# Fitting an antibody to a charged surface on an ASCH domain

A protein surface rich in charged side chains poses a difficult problem for a binder. Water already solvates those groups well, so any that become buried need new partners, and the nonpolar patches between them must be covered without stranding a charge. The site considered here, on an ASCH domain-containing protein from Methanobacteriaceae, mixes aspartates, glutamates and lysines with aliphatic and aromatic residues.

Target sequence: MAKIAFYRVSGSKKKDKLIEVDDKYIGLQNRREGALIVKFRGPEDDLMEIHDFFQALDDAESVPVDIDSTGPVEYYFRGISPLSDETDEGLPIKTFDVTLQLRRELL

Starting antibody Fv: VH: QVQLQQSAAELARPGASVKMSCKASGYIFTDYDMHWVKQRPGQGLEWIGYIDPENGKTEYNQNFKDKTTLTADKSSSTAYMQLNSLTSEDSAVYYCARQGLRGKLTYWGQGTLVTVSA VL: DIVLTQSPASLAVSLGQRATISCRASESLDKVDYDYLNWFQQTPGQPPKLLIYGASRLYSGVPARFSGSGSGTDFSLNIHPMEEDDTAMYFCQQSSKRPLTFGGGTKLEIK

A model of the two together, with the target as the first chain:
Amino acid sequence: MAKIAFYRVSGSKKKDKLIEVDDKYIGLQNRREGALIVKFRGPEDDLMEIHDFFQALDDAESVPVDIDSTGPVEYYFRGISPLSDETDEGLPIKTFDVTLQLRRELL
Amino acid sequence: QVQLQQSAAELARPGASVKMSCKASGYIFTDYDMHWVKQRPGQGLEWIGYIDPENGKTEYNQNFKDKTTLTADKSSSTAYMQLNSLTSEDSAVYYCARQGLRGKLTYWGQGTLVTVSA
Amino acid sequence: DIVLTQSPASLAVSLGQRATISCRASESLDKVDYDYLNWFQQTPGQPPKLLIYGASRLYSGVPARFSGSGSGTDFSLNIHPMEEDDTAMYFCQQSSKRPLTFGGGTKLEIK
Repeated sequence: MAKIAFYRVSGSKKKDKLIEVDDKYIGLQNRREGALIVKFRGPEDDLMEIHDFFQALDDAESVPVDIDSTGPVEYYFRGISPLSDETDEGLPIKTFDVTLQLRRELL
Repeated sequence: QVQLQQSAAELARPGASVKMSCKASGYIFTDYDMHWVKQRPGQGLEWIGYIDPENGKTEYNQNFKDKTTLTADKSSSTAYMQLNSLTSEDSAVYYCARQGLRGKLTYWGQGTLVTVSA
Repeated sequence: DIVLTQSPASLAVSLGQRATISCRASESLDKVDYDYLNWFQQTPGQPPKLLIYGASRLYSGVPARFSGSGSGTDFSLNIHPMEEDDTAMYFCQQSSKRPLTFGGGTKLEIK
């Protein structure tokens, strides 16, 4: 099963420095020059856990990303959307977006 | 709301096979792996394996690899487990459980009791 | 395979007191400051119910009197104060490596 590992280098009060997310929680990735926009999708409880991980980040904070254990690539946090309600195949799901930036000079 | 409804208890004779089901509702069946767990009285819990319902990929605990077959039917949102060559050691409750984030086994079926008697 | 050793096998605790259950893993369950150790409660005739994940994180809807601690190979589940509804079997479970494995269980009851 493919996994995407998101790291953070800072934290307080026992914050996770890593969250591993199966690709089934990722509905869309959009990669344009220097940016990675990740749409997360899934049930509310799992999505809230993922959302809380990113919600704690500061703008431009380093977020190394490792896709399928190929090695981490450093990105910088740019933003997170609120949790939104959606319907998939007639079933309720939650979604949100995270924007990461590869090039530091674009921050 | 997520539910896993398992098939009724089975009574079988040694050497036979049984096939039990786990019907999922309240979520997209193909989006999450389905795990199976055995519980014998007095022996606790043993992980059997999982199936990815999207592509049918399985992984088995080595102890169950020759005993069990896991399958899934996308159209009915149902996972199946077949036990072959039954012995008294196969008498147990068998649970299906859906994997959540970080490998958590978050939602469980009510269990299917298998009784093997001569 | 990772072996999880629970102790004690059986425990009786007075209402309102503290129950402590231990789980020791045969190898570290840590990956980058996350411990892949979960705790389950099982009442008779029911499937296991997730209580704690990541060694110390309380699952949604679980009462705050449950807490988990430890890291690496040594973990504990605490119940304080002990209530009547807490009479059950308790299992630790690891998801660091396949095959997934469970501890042998601890029977907890009111003294």

Antibody residues are marked heavy or light, and all others belong to the target. Numbering runs sequentially along each chain and follows no antibody convention. The structures and the verdicts on binding are all predictions, untested by experiment. Each mutant is built on the running best, initially the starting design, and is compared with it.

## 1. Heavy R102K

Heavy R102K, in CDR-H3, makes predicted affinity fall sharply. The arginine forms salt bridges with D16 and E49, donates a hydrogen bond to the L18 backbone and lies against I19. With lysine, the antibody cannot be placed reliably on the target. Since the charge is conserved, the site probably depends on the reach and hydrogen-bonding geometry of the guanidinium group.

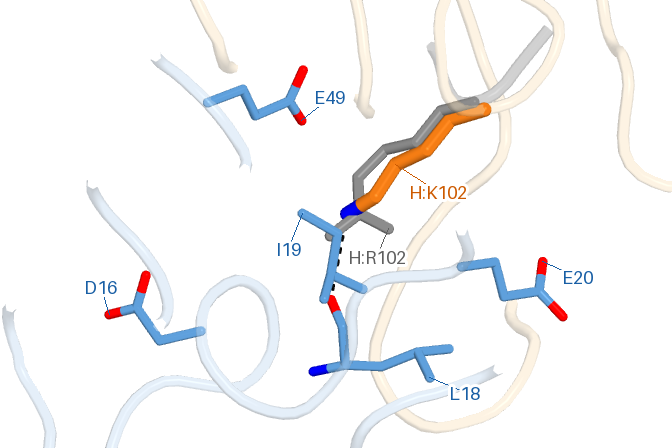
Heavy R102K is shown with the old side chain in gray, the new one in orange, and target residues D16, L18, I19, E20 and E49 in blue. These views use one predicted model apiece and draw its polar contacts as dashes; the discussion ignores those that don't recur across predictions.

## 2. Heavy G100D and heavy R102K

Combining heavy G100D with heavy R102K is strongly disfavored by the calculation. The CDR-H3 glycine only grazes Y25 and D46, and the mutant has no dependable binding geometry. An aspartate near D46 could be repelled, but the lysine substitution is damaging enough alone that the aspartate's effect cannot be judged.

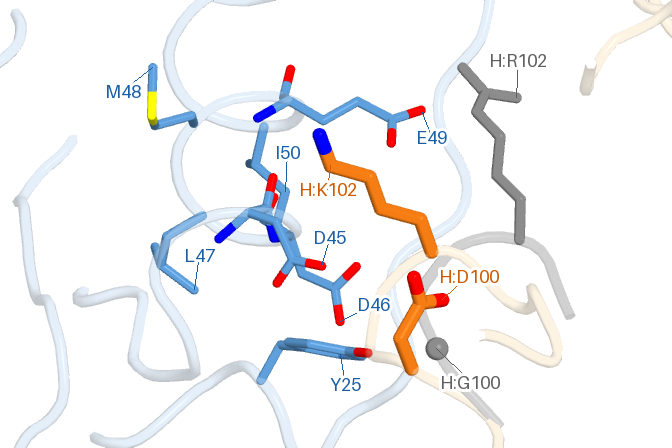
Heavy G100D and R102K are overlaid on the earlier design's pose, near Y25, D45, D46 and E49.

## 3. Heavy Y32E and light Y59P

Heavy Y32E together with light Y59P is predicted to be very harmful. Heavy Y32, in CDR-H1, rests against Y25 and P43, while light Y59, in CDR-L2, hydrogen-bonds to D45. No trustworthy complex emerges once both are replaced. Lost aromatic contact, added negative charge or proline's backbone constraint could each contribute.

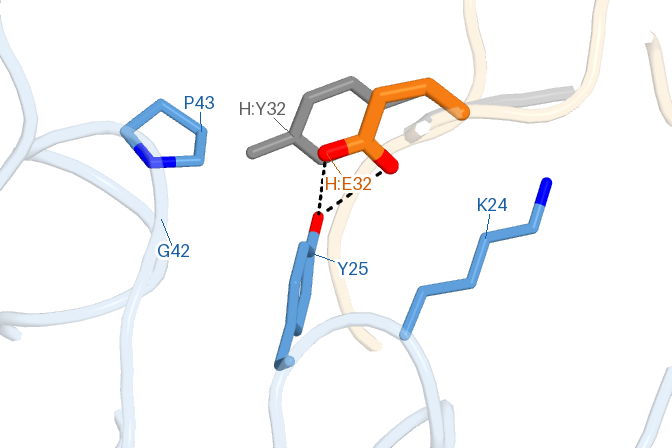
Heavy Y32E appears with K24, Y25, G42 and P43.

## 4. Light D33G

With light D33G, in CDR-L1, predicted affinity increases, and this mutant becomes the running best. The aspartate's salt bridge to K17 gives way to faint contact with K15 and D16. Meanwhile light V32 gains a backbone-to-backbone hydrogen bond with K17, and light R57 gains a salt bridge with E49. Glycine's flexibility may let the loop settle against the target's main chain, which could be worth more than the original ion pair.

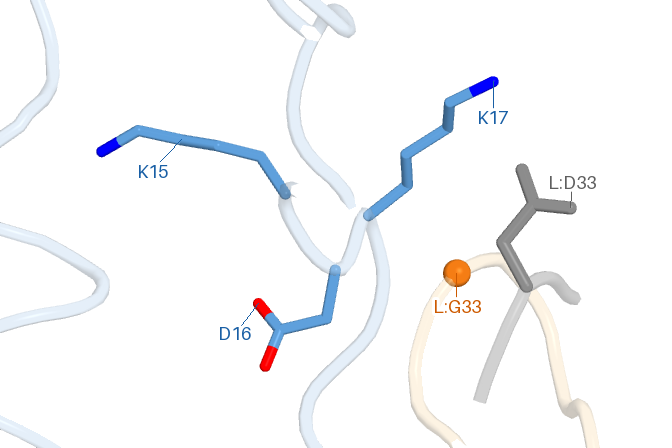
Light D33G is drawn beside K15, D16 and K17.

## 5. Heavy D33H

Predicted affinity decreases greatly with heavy D33H, in CDR-H1. The aspartate forms a salt bridge with K24, whereas the histidine leans against M1. Elsewhere, heavy R102 loses its bridge to D16 and light V32 its backbone bond to K17, although the light chain picks up contacts with Y7, K15 and E20. These gains apparently cannot repay the loss of a carboxylate beside K24 and the accompanying rearrangement.

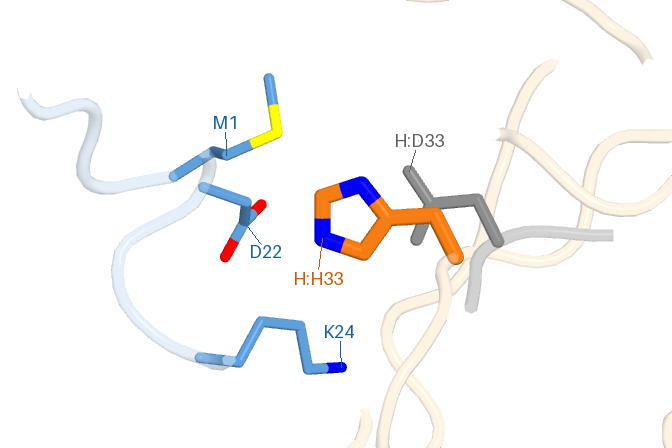
Heavy D33H is shown with M1, D22 and K24.

## 6. Heavy D52L and light G33H

The mutant carrying heavy D52L and light G33H underperforms badly in silico. Heavy D52, in CDR-H2, is another salt-bridge partner of K24, and light G33 just brushes K15 and D16. The mutant's placement is too uncertain to assign new contacts. Leucine cannot pair with a charge and histidine lacks glycine's backbone freedom, so either change may be responsible.

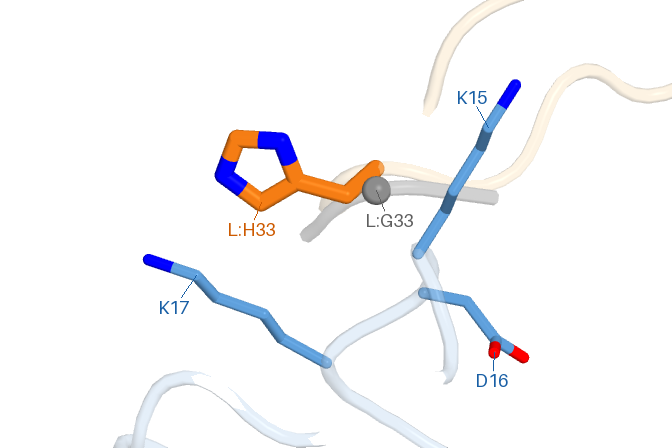
Light G33H appears alongside K15, D16 and K17.

## 7. Light Y36K

Light Y36K, in CDR-L1, is heavily disfavored by the calculation. In the running best the tyrosine makes only marginal contact with E20. A lysine might seem a natural partner for that glutamate, yet the mutant yields no reliable complex. The contacts do not explain so large an effect.

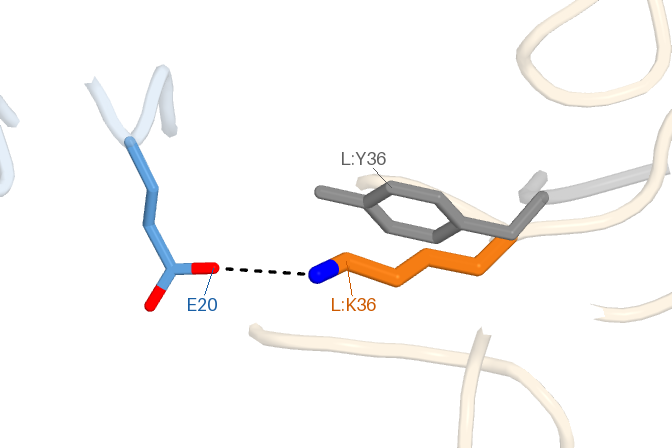
Light Y36K is drawn with E20.

## 8. Heavy Y32H and heavy G100S

Predicted affinity rises when heavy Y32H and heavy G100S are made together, and both enter the running best. Histidine preserves the tyrosine's contact with Y25 and P43, as suits another flat ring. Serine, like glycine, only skims Y25 and D46. These unchanged contacts leave the gain unexplained, and neither substitution can be credited separately.

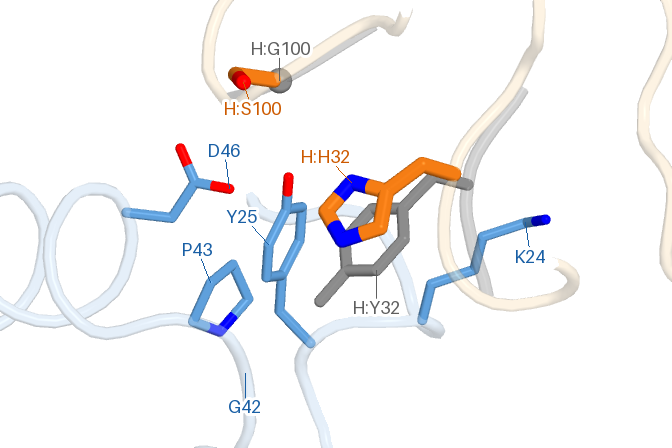
Heavy Y32H and G100S are shown among K24, Y25, G42, P43 and D46.

## 9. Heavy E54K and heavy L101F

The mutant with heavy E54K and heavy L101F outperforms the running best in silico and replaces it. In CDR-H2, heavy E54 has only slight contact with K24, and the lysine finds no lasting partner. In CDR-H3, phenylalanine keeps the leucine's backbone hydrogen bonds to Y25 and D46 and its packing against the helical residues Y25, D46, E49 and I50. It also reaches I19 and V21 on a target strand.

Light Y53 gains contact with E49, while heavy T30 loses its backbone bond to K24 and heavy R102 loses its I19 contact and E49 salt bridge. Fuller occupation of a hydrophobic patch plausibly outweighs these losses, but the charge reversal may also contribute.

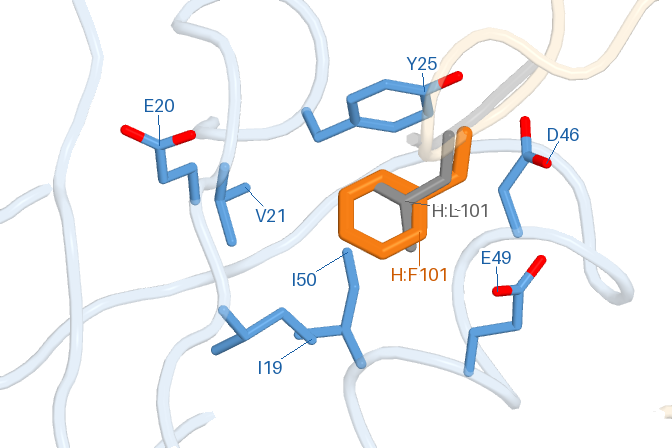
Heavy L101F is drawn with I19, V21, Y25, D46, E49 and I50.

## 10. Heavy K104P

Heavy K104P, in CDR-H3, is predicted to be severely harmful. The lysine forms a salt bridge with E49, whereas proline makes no persistent contact with the target. Light Y53 and light R57 form new polar interactions with E49, but these do not rescue the mutant. Proline may distort the loop in addition to removing a well-placed charge.

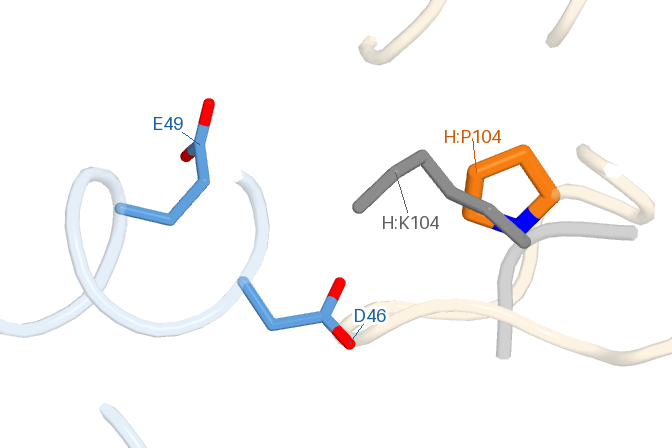
Heavy K104P appears beside D46 and E49.

## 11. Heavy I28L

Heavy I28L, in CDR-H1, leaves predicted affinity essentially unchanged and is not carried forward. Isoleucine lies against D88, and leucine extends that contact to E89 and L91. The position seems to accept either isomer, so touching more of the target does not necessarily improve a design.

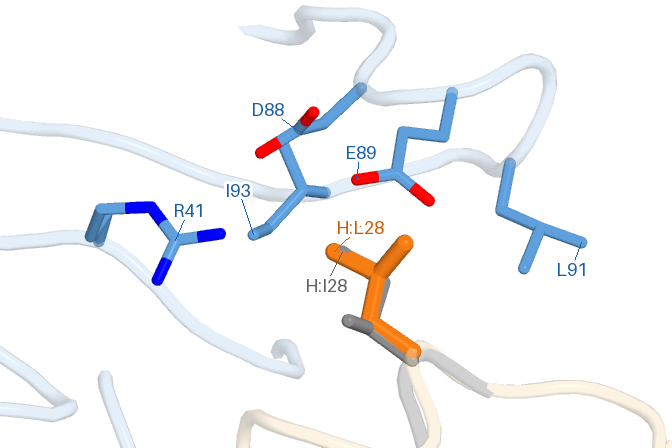
Heavy I28L is shown with R41, D88, E89, L91 and I93.

## 12. Heavy D31P

Predicted affinity falls steeply with heavy D31P, in CDR-H1. The aspartate's salt bridge with R41 is replaced by a backbone hydrogen bond to K24. Heavy D52 also loses its bridge to K24, while light Y59 gains a hydrogen bond to D45. The new bonds appear to be poor compensation for the lost ion pairs.

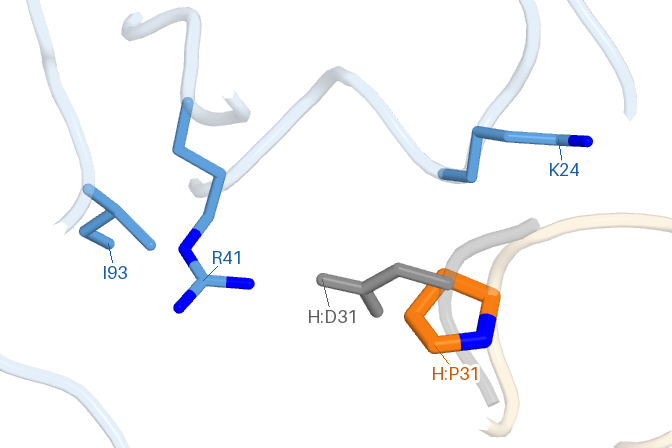
Heavy D31P is drawn near K24, R41 and I93.

## 13. Heavy F101Y

Heavy F101Y is disfavored by the calculation. Tyrosine retains most of the phenylalanine's contacts and adds a hydrogen bond to the E20 backbone, but it no longer lies against V21. Light V32 also loses its backbone bond to K17. Accommodating the hydroxyl may shift the ring and disturb the neighboring interface, at a cost greater than the new bond returns.

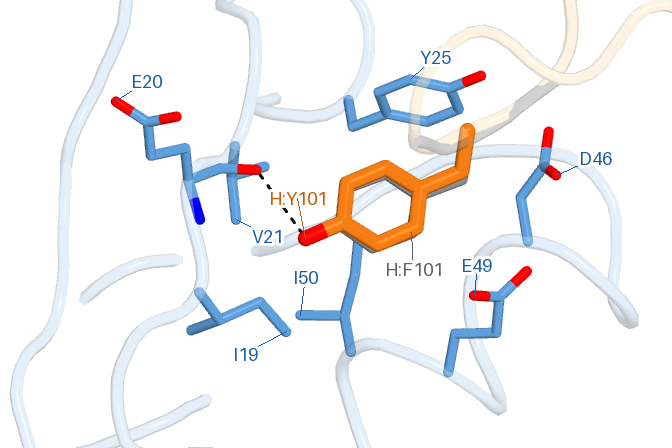
Heavy F101Y appears among I19, E20, V21, Y25, D46, E49 and I50.

## 14. Heavy H32N and light V32Y

When heavy H32N is paired with light V32Y, predicted affinity decreases. Asparagine gives up the histidine's packing against Y25 and P43, leaving only glancing contacts. The CDR-L1 tyrosine keeps the valine's interactions with K17 and L18 and adds Y7, while light Y53 loses contact with E49. Removal of the heavy-chain ring is a plausible cause, though this pair cannot establish it.

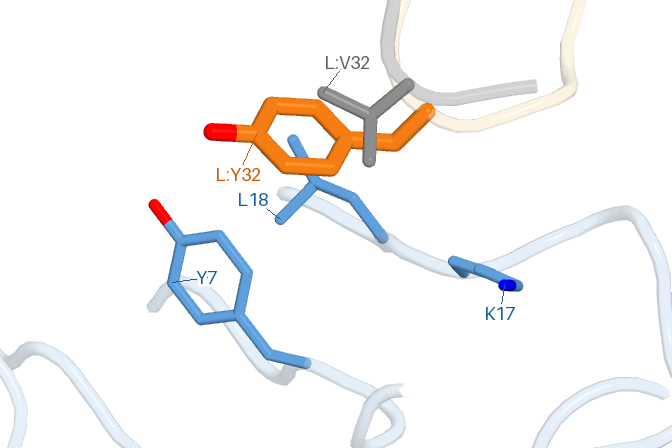
Light V32Y is shown with Y7, K17 and L18.

## 15. Heavy F101Y and light S60P

Heavy F101Y combined with light S60P underperforms in silico. The tyrosine again bonds to the E20 backbone, this time losing both I19 and V21, and light V32 loses its hold on K17. In CDR-L2, proline drops the serine's faint contact with D45, while light Y59 gains a hydrogen bond there. The resemblance to mutant 13 suggests that the tyrosine is the main liability.

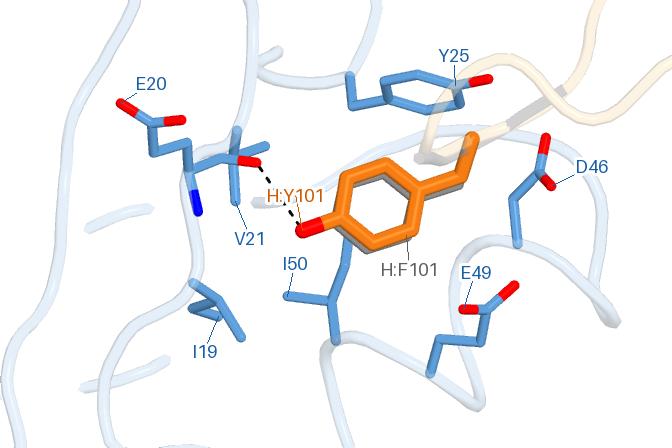
Heavy F101Y is drawn beside I19, E20, V21, Y25, D46, E49 and I50.

## 16. Heavy R102P

With heavy R102P, predicted affinity falls by a wide margin. In the running best, the arginine pairs with D16 and hydrogen-bonds to the L18 backbone. Proline's side chain can do neither, and no credible bound arrangement is found. Together with the lysine result, this points to a specific need for arginine.

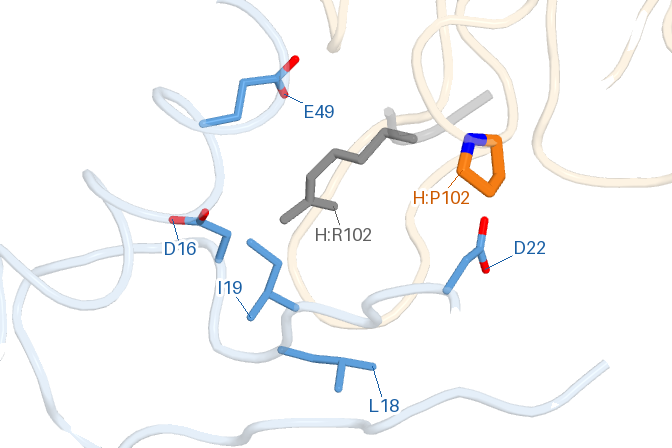
Heavy R102P is superimposed on the earlier design's pose, with D16, L18, I19, D22 and E49.

## 17. Heavy I28T and heavy S100T

The calculation strongly disfavors heavy I28T with heavy S100T. The isoleucine contacts D88 and the serine sits at the fringe of Y25 and D46, but the mutant cannot be positioned with confidence. A β-branched threonine might crowd CDR-H3, or CDR-H1 might need the larger nonpolar residue. The modest original contacts do not settle the question.

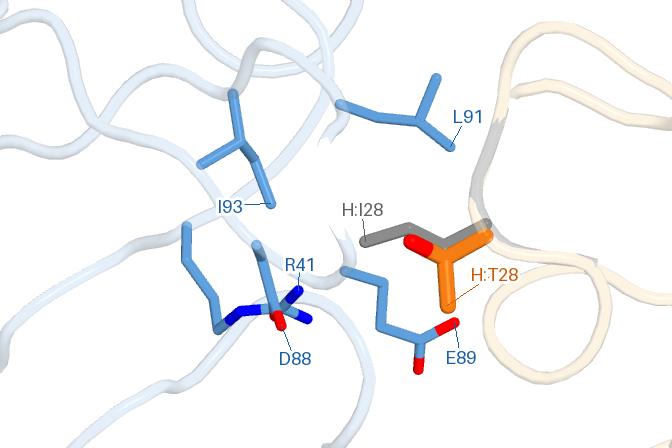
Heavy I28T is laid onto the earlier design's pose, near R41, D88, E89, L91 and I93.

## 18. Light V32W

Light V32W is predicted to be harmless but brings no clear gain, so valine stays. Tryptophan keeps the backbone bond to K17 and the packing against K17 and L18, and it also reaches Y7. Side-chain size seems to matter little here, which hints that heavy H32N is the costlier substitution in mutant 14.

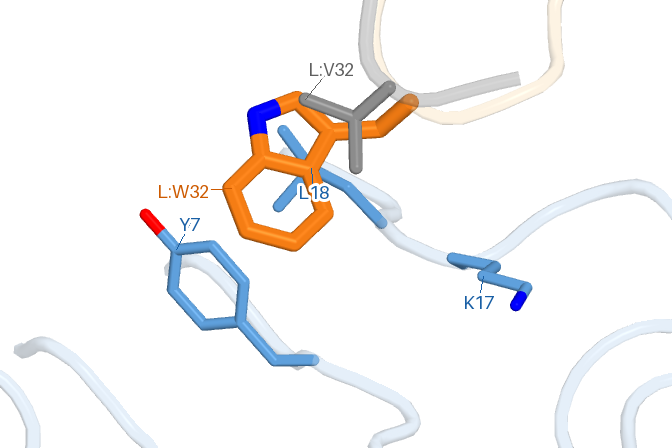
Light V32W appears with Y7, K17 and L18.

## The resulting design

The overall best is mutant 9, which carries light D33G and heavy Y32H, E54K, G100S and L101F. It far outperforms the starting design in silico, and its interface is predicted with confidence.

Final sequence: VH: QVQLQQSAAELARPGASVKMSCKASGYIFTDHDMHWVKQRPGQGLEWIGYIDPKNGKTEYNQNFKDKTTLTADKSSSTAYMQLNSLTSEDSAVYYCARQSFRGKLTYWGQGTLVTVSA VL: DIVLTQSPASLAVSLGQRATISCRASESLDKVGYDYLNWFQQTPGQPPKLLIYGASRLYSGVPARFSGSGSGTDFSLNIHPMEEDDTAMYFCQQSSKRPLTFGGGTKLEIK

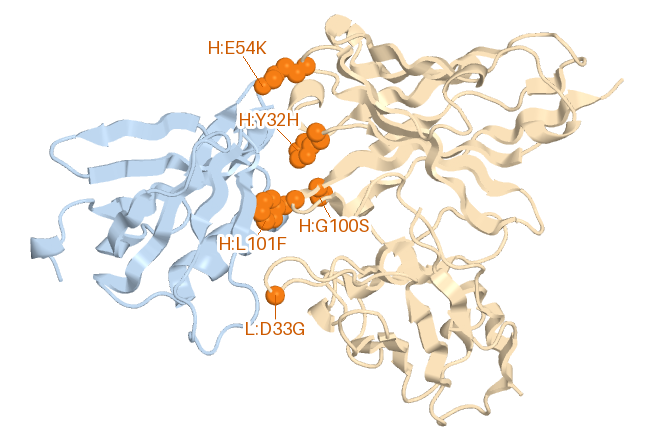
The whole final complex shows the target in pale blue and the antibody in pale orange, with side chains that differ from the start as orange spheres.

## What this target asks of a binder

The predictions favor a hydrophobic center surrounded by matched charges. At the center, heavy F101 covers I19, V21, Y25 and I50, and phenylalanine is preferred to tyrosine. Nearby, heavy R102 engages D16 and the L18 backbone, while heavy K104 pairs with E49. The target's basic residues call for carboxylates: heavy D31 for R41, and heavy D33, probably with heavy D52, for K24.

Around these anchors, the calculation favors glycine at light 33, where flexibility seems to permit backbone pairing with K17, and retention of tyrosine at light 36. Paired substitutions suggest, less firmly, a ring at heavy 32 and a small unbranched residue at heavy 100. Heavy 28 tolerates leucine, and light 32 tolerates tryptophan.

The predictions argue against removing the heavy chain's paired charges, whether by proline or by a milder replacement, and against treating lysine as equivalent to arginine at heavy 102. They also discourage adding a hydrogen bond at the expense of the central hydrophobic fit.